# Tuning a nanobody against a bacterial YjdM domain protein

The target is a bacterial YjdM C-terminal domain-containing protein, and the binder is a 125-residue nanobody.

Target sequence: MSVLMIYKERACAPHMRQERNDVTDEIIVKDSNGARLADGDDVTLIKDLKVKGTSETLKRGTLVRNIRLTDAPGEIECSTKQVKGLVLKTEFLKKA

Starting nanobody: QVQLQESGGGLVQAGGSLRLSCAASGRTSDIIAMGWFRQAPGKEREFVAAIYWQIGYTKYVDSVKGRFTISRDNSKNTVYLEMNSLKPEDTAVYYCGARVELSPGRYSEGAYDYWGQGTQVTVSS

Modelled complex:
């Protein structure tokens, strides 16, 4: 049974109404344009970013593949060939 | 394979300080992050702090912010947890963990691939 189809007005529910159970524990992570991000997504940089602790700068437009969400909604975890275990702020990213 | 060995635990009075160490050996070039977890009797292991190996970015559970500091010495393949202003509720076995790959989703204990044997921290009132 597709009960979720009955409650599809999430985006259009401007009031505090209890249309689902109270148990919502998922952290929602959004790119700089408000698009939802998930594990495995690819993103691009909207500006040049200097990588702390290295001499590397990731240029605007760089594709970063296969991201991972963390426990914080404003960041994602990824790796590049040069840096294993990099954290990027989502305000500087666009979903590819 | 990575081996982890914790040290530095002990008995300390409330308000006191300890420094824990965790030495990594084996294929340490694979490590992307290291962290500390703790487990009190009868409770689940909980996250304390983590540090990204190459970039030095740190994360902490809220209850220890301002009191605990995680740091690393890459030349010794060692991570530290400086614990200040200790409280009786900090009493636990402290475990060091290491992550060697990005895995789906989180800083939970399930994201850590290797564990040490633990070191006891006891804070008396």
């Amino acid at each position: 049974m597709s009960v979720l189809m009955i409650y599809k007005e999430r985006a259009c529910a401007p009031h505090m109404r209890q249309e689902r159970n109270d148990v919502t524990d998922e952290i929602i992570v959004k790119d700089s344009n408000g698009a939802r991000l998930a594990d495995g997504d690819d993103v691009t940089l909207i500006k040049d970013l200097k990588v702390k602790g290295t001499s590397e700068t990731l240029k605007r437009g760089t594709l970063v593949r296969n991201i991972r969400l963390t426990d914080a909604p404003g960041e994602i975890e990824c790796s590049t060939k040069q840096v294993k275990g990099l954290v990027l702020k989502t305000e500087f990213l666009k979903k590819a | 394979q990575v081996q982890l060995q914790e040290s530095g635990g002990g008995l300390v009075q409330a308000g006191g300080s300890l420094r824990l160490s965790c030495a990594a050996s084996g294929r340490t070039s694979d490590i992307i992050a290291m962290g500390w977890f703790r487990q009190a009797p009868g409770k689940e292991r909980e996250f304390v702090a983590a540090i990204y190996w190459q970039i030095g970015y740190t994360k902490y559970v809220d209850s220890v912010k301002g009191r605990f500091t995680i740091s690393r010495d890459n030349s010794k393949n060692t991570v530290y947890l400086e614990m200040n202003s200790l409280k009786p509720e900090d009493t636990a076995v402290y475990y060091c963990g290491a992550r060697v790959e990005l895995s789906p989703g989180r800083y939970s204990e399930g994201a850590y691939d290797y564990w040490g044997q633990g070191t006891q921290v006891t804070v008396s009132s």

Every structure and change in binding described here comes from computation, not experiment. Residues are numbered sequentially along each chain, without an antibody numbering scheme.

The nanobody starts with its CDR2 loop against the target's strands. Its Tyr52 hydrogen-bonds to target Glu77, Tyr57 hydrogen-bonds to target Glu75, and both rest on target Val87. Nanobody Lys59 and Arg99 form salt bridges with the target's acidic side chains. CDR3 reaches the target's loops at Asp39, Arg68 and Thr70, while Ile32 in CDR1 leans on target Lys84.

Each mutant is made from the template, the best design so far, and compared with it. All mutations are in the nanobody.

## Leucine in place of Ile55, isoleucine in place of Tyr57

In CDR2, Ile55 lies against target Leu86 and Val87, while Tyr57 meets target Glu75 and Val87. Briefly, what do these mutations do to predicted binding?

Result: They impair it severely.

No reliable pose emerges. Isoleucine cannot make tyrosine's hydrogen bond, a plausible cost, though leucine may share the blame.

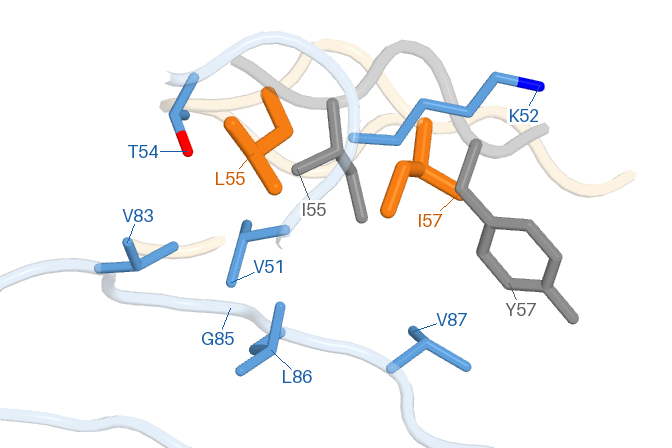
Leucine in place of Ile55 and isoleucine in place of Tyr57 near target Leu86 and Val87, with old side chains gray, new ones orange and target residues blue. In every panel, a dashed line is a polar contact in that particular model; the discussion ignores those that don't recur across predictions.

## Phenylalanine in place of both Ile55 and Leu102

Ile55 contacts target Leu86 and Val87; Leu102, in CDR3, nestles among target Arg68, Glu77, Cys78 and Ser79. Is this mutant predicted to bind more tightly?

Result: No; modelled binding is far weaker.

The complex cannot be placed with confidence. Either ring may be too bulky for its site.

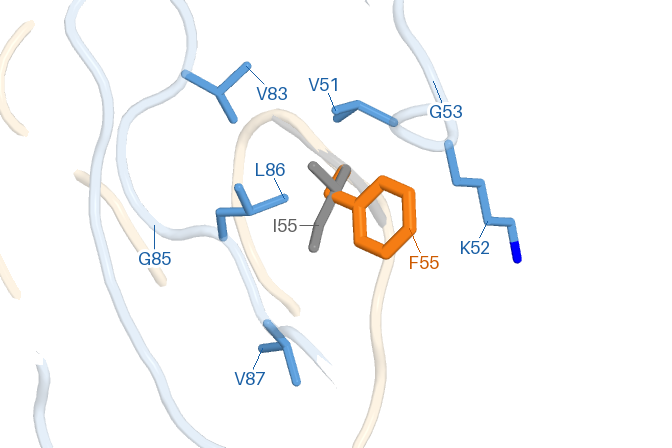
Phenylalanine in place of Ile55, overlaid on the template's pose near target Leu86 and Val87.

## Isoleucine in place of Gln54, histidine in place of Tyr107

Gln54, in CDR2, hydrogen-bonds to the backbone of target Lys84. Tyr107, in CDR3, rests on target Thr70. What is the computed consequence?

Result: Enhanced predicted binding, making this the template.

The pose shifts, Ile54 settles against target Lys84, and His107 only grazes target Asp71. Nonpolar contact with lysine's long carbon chain may outweigh the lost hydrogen bond, although neither mutation is tested alone.

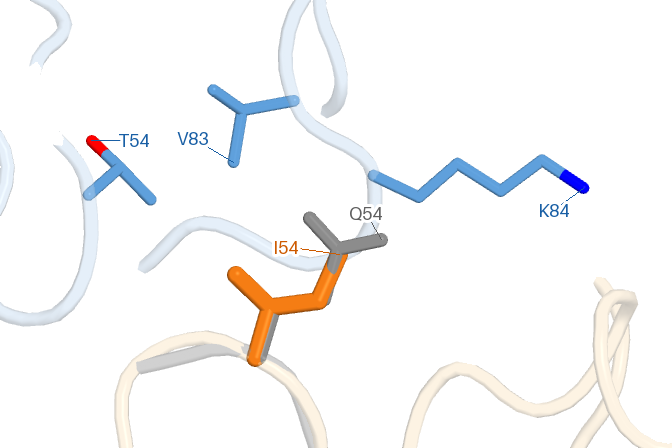
Isoleucine in place of Gln54 near target Val83 and Lys84, with the old binder overlaid on the new pose.

## Threonine in place of Ile55, tyrosine in place of both Ser103 and Glu109

Ile55 sits on target Leu86 and Val87. In CDR3, Ser103 brushes target Arg68 and Glu109 brushes target Arg10. Would you expect a better binder?

Result: Yes, it is predicted to be better, and all three mutations carry forward.

In an altered pose, Thr55 lightly touches target Val51, Lys52, Gly53, Val83 and Leu86. Tyr103 skims target Arg68, and Tyr109 target Asp71. Nanobody Pro104 gains packing on target Arg68, while Leu102 leaves target Ser79. Smaller, polar threonine may let the loops settle differently, but the credit cannot be divided.

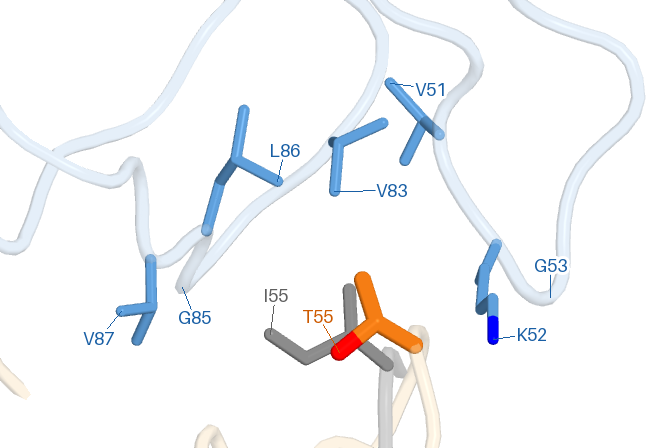
Threonine in place of Ile55 near target Val51, Lys52, Val83 and Leu86.

## Aspartate in place of Leu102, tryptophan in place of Tyr109

Leu102 contacts target Glu77 and Cys78, and its backbone hydrogen-bonds to target Arg68. Tyr109 grazes target Asp71. Does this strengthen the modelled grip?

Result: No, predicted binding gets weaker.

Asp102 hydrogen-bonds to target Ser79, and Trp109 finds no lasting partner. As the nanobody moves, its Arg106 gains a salt bridge with target Asp39, but its Asp30 and Ile54 lose target Lys84. A negative charge beside target Glu77 is probably unwelcome.

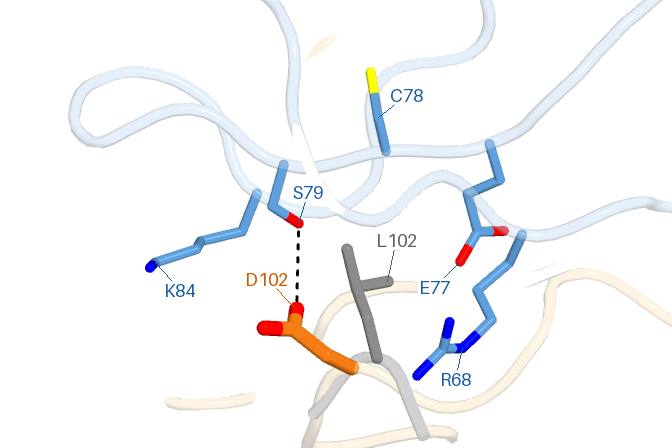
Aspartate in place of Leu102 near target Arg68, Glu77 and Ser79.

## Glycine in place of Ser108, leucine in place of Gly110

Neither CDR3 residue touches the target steadily. What happens to predicted binding?

Result: It improves, and the mutant becomes the template.

The pose changes, yet neither new residue holds the target, so contacts do not explain the gain. Moving a flexible glycine might reshape the loop.

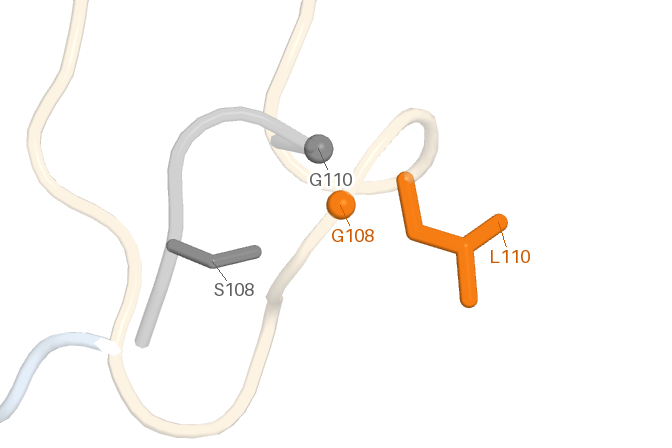
Glycine in place of Ser108 and leucine in place of Gly110, with the old binder overlaid on the new pose and no target residue close enough to draw.

## Threonine in place of Asp30, leucine in place of Tyr52, isoleucine in place of Thr55

Asp30, in CDR1, brushes target Lys84. Tyr52 covers target Glu77, Gly85 and Val87, hydrogen-bonding to the glutamate. Thr55 skims target Val51, Lys52, Val83 and Leu86. Is tighter binding predicted?

Result: No; computed binding is much weaker.

There is no trustworthy pose. Losing the flat ring at 52 is one suspect among three.

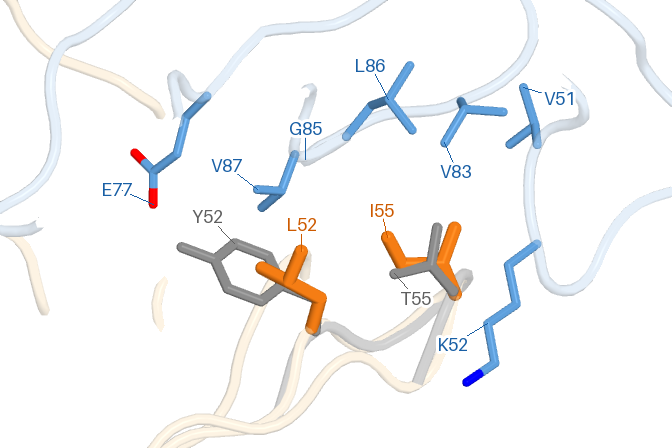
Leucine in place of Tyr52 and isoleucine in place of Thr55, overlaid on the template's pose near target Glu77, Leu86 and Val87.

## Isoleucine in place of Thr55, glycine in place of Pro104

Thr55 makes the same light contacts, while Pro104, in CDR3, presses on target Asp39 and Arg68. How would you summarise the effect?

Result: Greatly reduced predicted binding.

In a shifted pose, Ile55 regains target Leu86 and Val87, and nanobody Leu110 reaches target Tyr7, but Gly104 merely grazes target Arg68. Losing proline's rigidity and packing may hurt, as may restoring isoleucine.

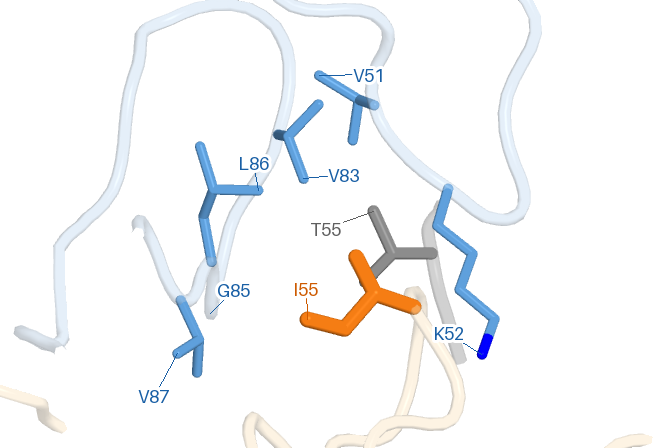
Isoleucine in place of Thr55 near target Leu86 and Val87.

## Phenylalanine in place of Tyr52, lysine in place of Ala111

Tyr52 lies across target Glu77, Gly85 and Val87, with its hydroxyl bonded to the glutamate. Ala111, in CDR3, has no steady contact. Is this the better binder?

Result: Yes, the prediction favors it, and it becomes the template.

Phe52 keeps the packing without the hydrogen bond, suggesting that the ring matters more than the hydroxyl. Lys111 finds no stable partner. The pose adjusts: nanobody Pro104 leaves target Asp39, while Tyr109 now rests on target Thr70 and Asp71 and hydrogen-bonds to the latter, which may explain the gain.

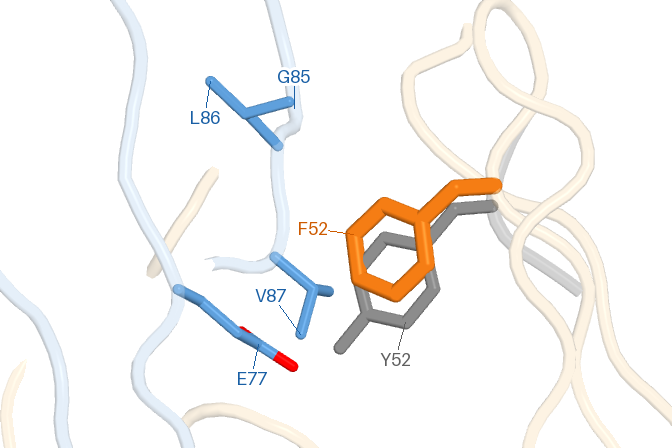
Phenylalanine in place of Tyr52 near target Glu77, Gly85 and Val87.

## Glutamate in place of Ser29, lysine in place of Tyr109

Ser29, in CDR1, makes no lasting contact; Tyr109 holds target Thr70 and Asp71. Does the modelled hold strengthen?

Result: No, predicted binding weakens sharply.

The nanobody shifts, and Glu29 remains unengaged. Lys109 forms a salt bridge with target Asp71 but loses Thr70. Pairing charges apparently cannot replace the ring's broad contact, though glutamate may also contribute.

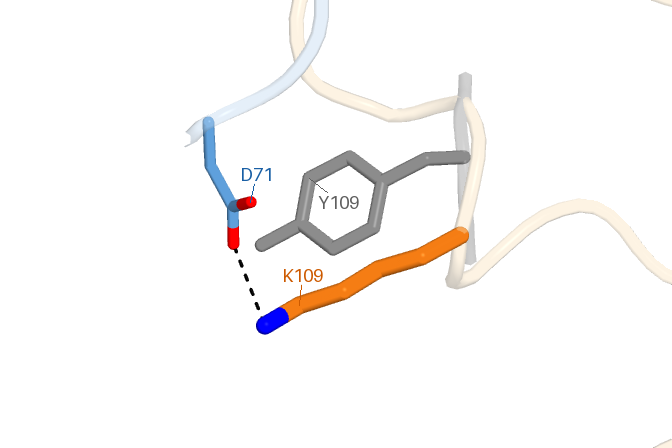
Lysine in place of Tyr109 near target Asp71, with the old binder overlaid on the new pose.

## Valine in place of Leu102, tyrosine in place of Gly105, lysine in place of Tyr109

Within CDR3, Leu102 meets target Arg68, Glu77 and Cys78, Gly105's backbone hydrogen-bonds to target Asp39, and Tyr109 engages target Thr70 and Asp71. What follows for predicted binding?

Result: It is badly impaired.

No dependable pose appears. Three contact points change together, and tyrosine may not fit where glycine approaches the target so closely.

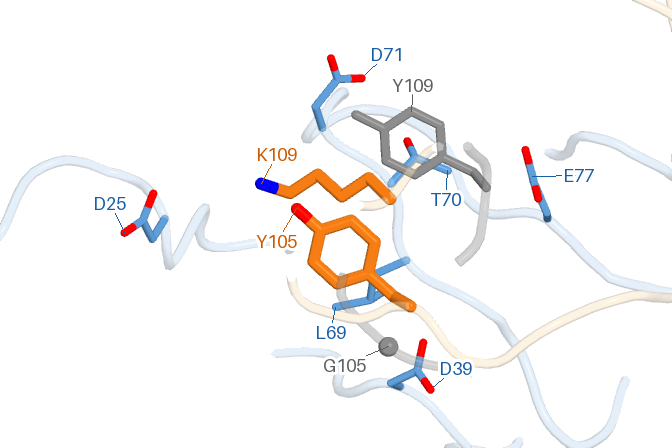
Lysine in place of Tyr109 and tyrosine in place of Gly105, overlaid on the template's pose near target Asp39, Thr70 and Asp71.

## Threonine in place of Ser29, leucine in place of Phe52

Ser29 has no steady partner, while Phe52 covers target Glu77, Gly85 and Val87. Should this mutant bind more tightly?

Result: No; predicted binding is weaker.

Thr29 gains a backbone hydrogen bond to target Lys84, and nanobody Arg106 reaches target Thr70. However, Leu52 moves to target Leu86 and Val87, while nanobody Tyr57 and Leu102 lose packing on target Glu75 and Glu77, respectively. The ring may help align its neighbors.

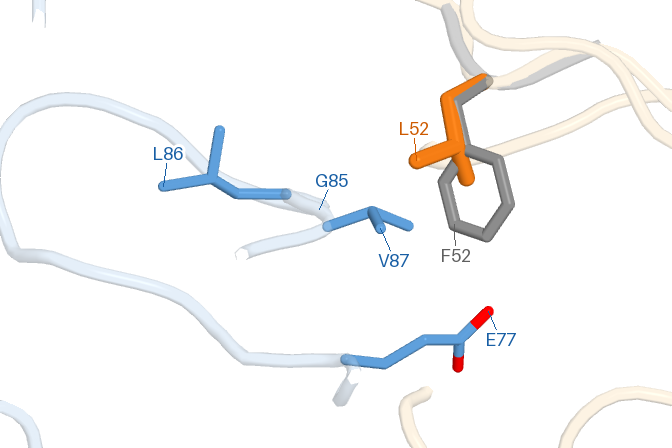
Leucine in place of Phe52 near target Leu86 and Val87, with the old binder overlaid on the new pose.

## Arginine in place of Lys59, threonine in place of Arg106

Lys59, in CDR2, pairs with target Glu75. Arg106, in CDR3, lies on target Ile27 and Leu69 and hydrogen-bonds to the former's backbone. What is the computed consequence?

Result: Essentially unaltered predicted binding, so the template stays.

Arg59 bridges target Glu75 and Glu77. Thr106 contacts target Ile27 and Thr70 and bonds backbone to backbone with target Asp71. In the shifted pose, nanobody Glu44 reaches target Ser2 and Pro104 regains target Asp39, but Tyr57 loses packing on target Glu75. Gains and losses seem to cancel.

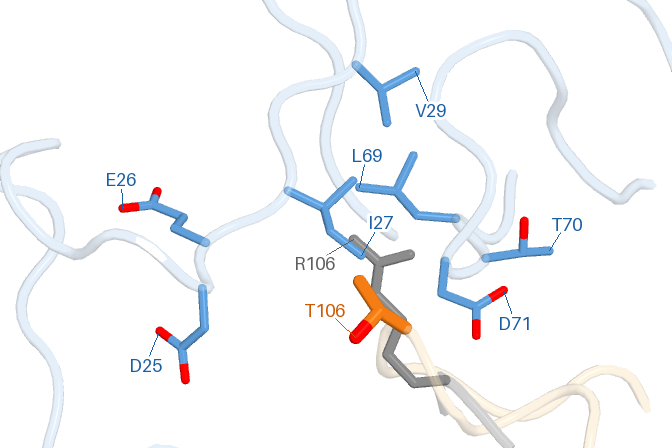
Threonine in place of Arg106 near target Ile27, Thr70 and Asp71.

## Isoleucine in place of Thr55, valine in place of Leu102

Thr55 skims target Val51, Lys52, Val83, Gly85 and Leu86. Leu102 contacts target Arg68, Glu77 and Cys78. Would these conservative mutations make a better binder?

Result: No, a far poorer one is predicted.

The pose becomes uncertain. Valine may fall short of leucine's reach, and every return to Ile55 has fared poorly, though always alongside other mutations.

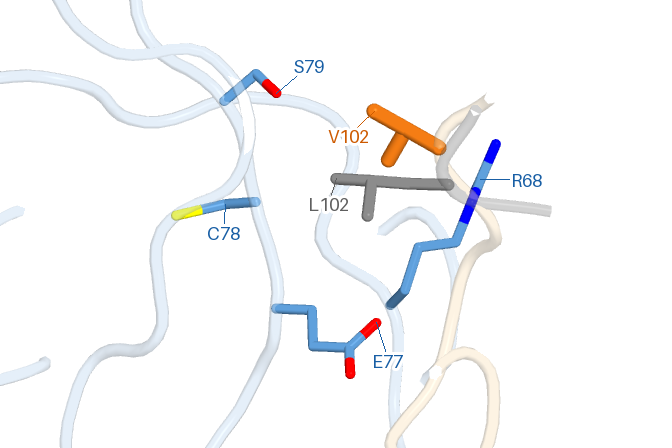
Valine in place of Leu102, overlaid on the template's pose near target Arg68, Glu77 and Cys78.

## Methionine in place of Phe52, aspartate in place of Tyr103

Phe52 rests on target Glu77, Gly85 and Val87; Tyr103 brushes target Arg68. Is the modelled grip stronger?

Result: No, predicted binding gets much weaker.

Both new residues keep those contacts, but the pose moves. Nanobody Tyr57 loses packing on target Glu75, and Tyr109 loses target Thr70 and its hydrogen bond to target Asp71. Flexible methionine or the added charge may unsettle the fit.

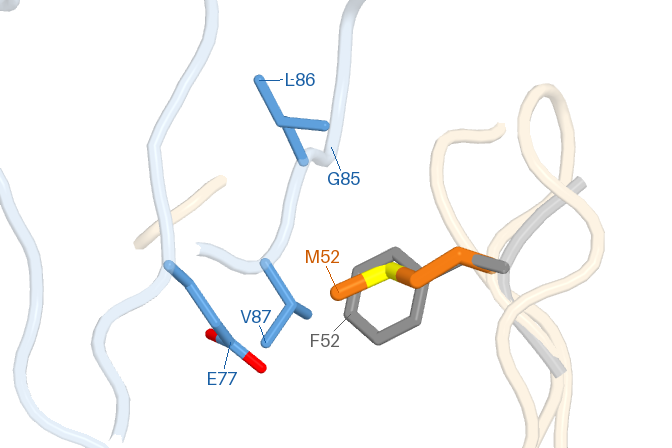
Methionine in place of Phe52 near target Glu77, Gly85 and Val87.

## Tyrosine in place of Phe52, lysine in place of Tyr109

Phe52 spans target Glu77, Gly85 and Val87, and Tyr109 holds target Thr70 and Asp71. How does predicted binding respond?

Result: It is heavily impaired.

Tyr52 recovers its hydrogen bond to target Glu77. In a changed pose, Lys109 pairs with target Glu19 and makes a backbone hydrogen bond to target Arg68. Nanobody Ile54 loses target Val83, and Leu102 loses its bond to target Arg68. Lysine is the likelier cause, since every mutant carrying it at 109 fares badly.

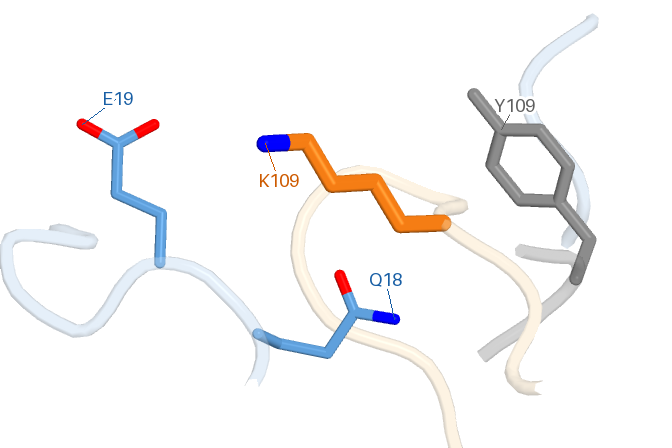
Lysine in place of Tyr109 near target Gln18 and Glu19, with the old binder overlaid on the new pose.

## What this target wants from a binder

The best design carries Phe52, Ile54, Thr55, Tyr103, His107, Gly108, Tyr109, Leu110 and Lys111. Its modelled interface is confident, and its predicted binding is far better than the starting nanobody's.

Final nanobody: QVQLQESGGGLVQAGGSLRLSCAASGRTSDIIAMGWFRQAPGKEREFVAAIFWITGYTKYVDSVKGRFTISRDNSKNTVYLEMNSLKPEDTAVYYCGARVELYPGRHGYLKYDYWGQGTQVTVSS

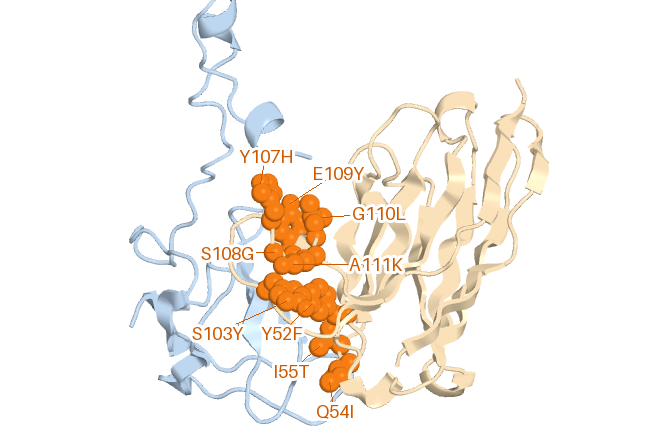
The final complex, with the target pale blue, the binder pale orange and side chains that differ from the start as orange spheres.

In CDR2, the predictions favor an aromatic ring at 52 over target Gly85 and Val87, nonpolar isoleucine at 54 against target Val83, and small, polar threonine at 55. Nanobody Tyr57 hydrogen-bonds to target Glu75 and Lys89, while positive charges at 59 and 99 complement target Glu75 and Glu77. In CDR1, Asp30 and Ile32 hold target Lys84.

In CDR3, they favor leucine at 102 against target Glu77 and Cys78, proline at 104 on target Arg68, glycine at 105 beside target Asp39, and tyrosine at 109 across target Thr70 and Asp71. Positions 59 and 106 appear more tolerant.

The predictions discourage aliphatic side chains at 52, larger hydrophobic ones at 55, replacing Leu102, and lysine at 109, even when it forms a salt bridge. Because mutations always come in groups, each preference remains an inference.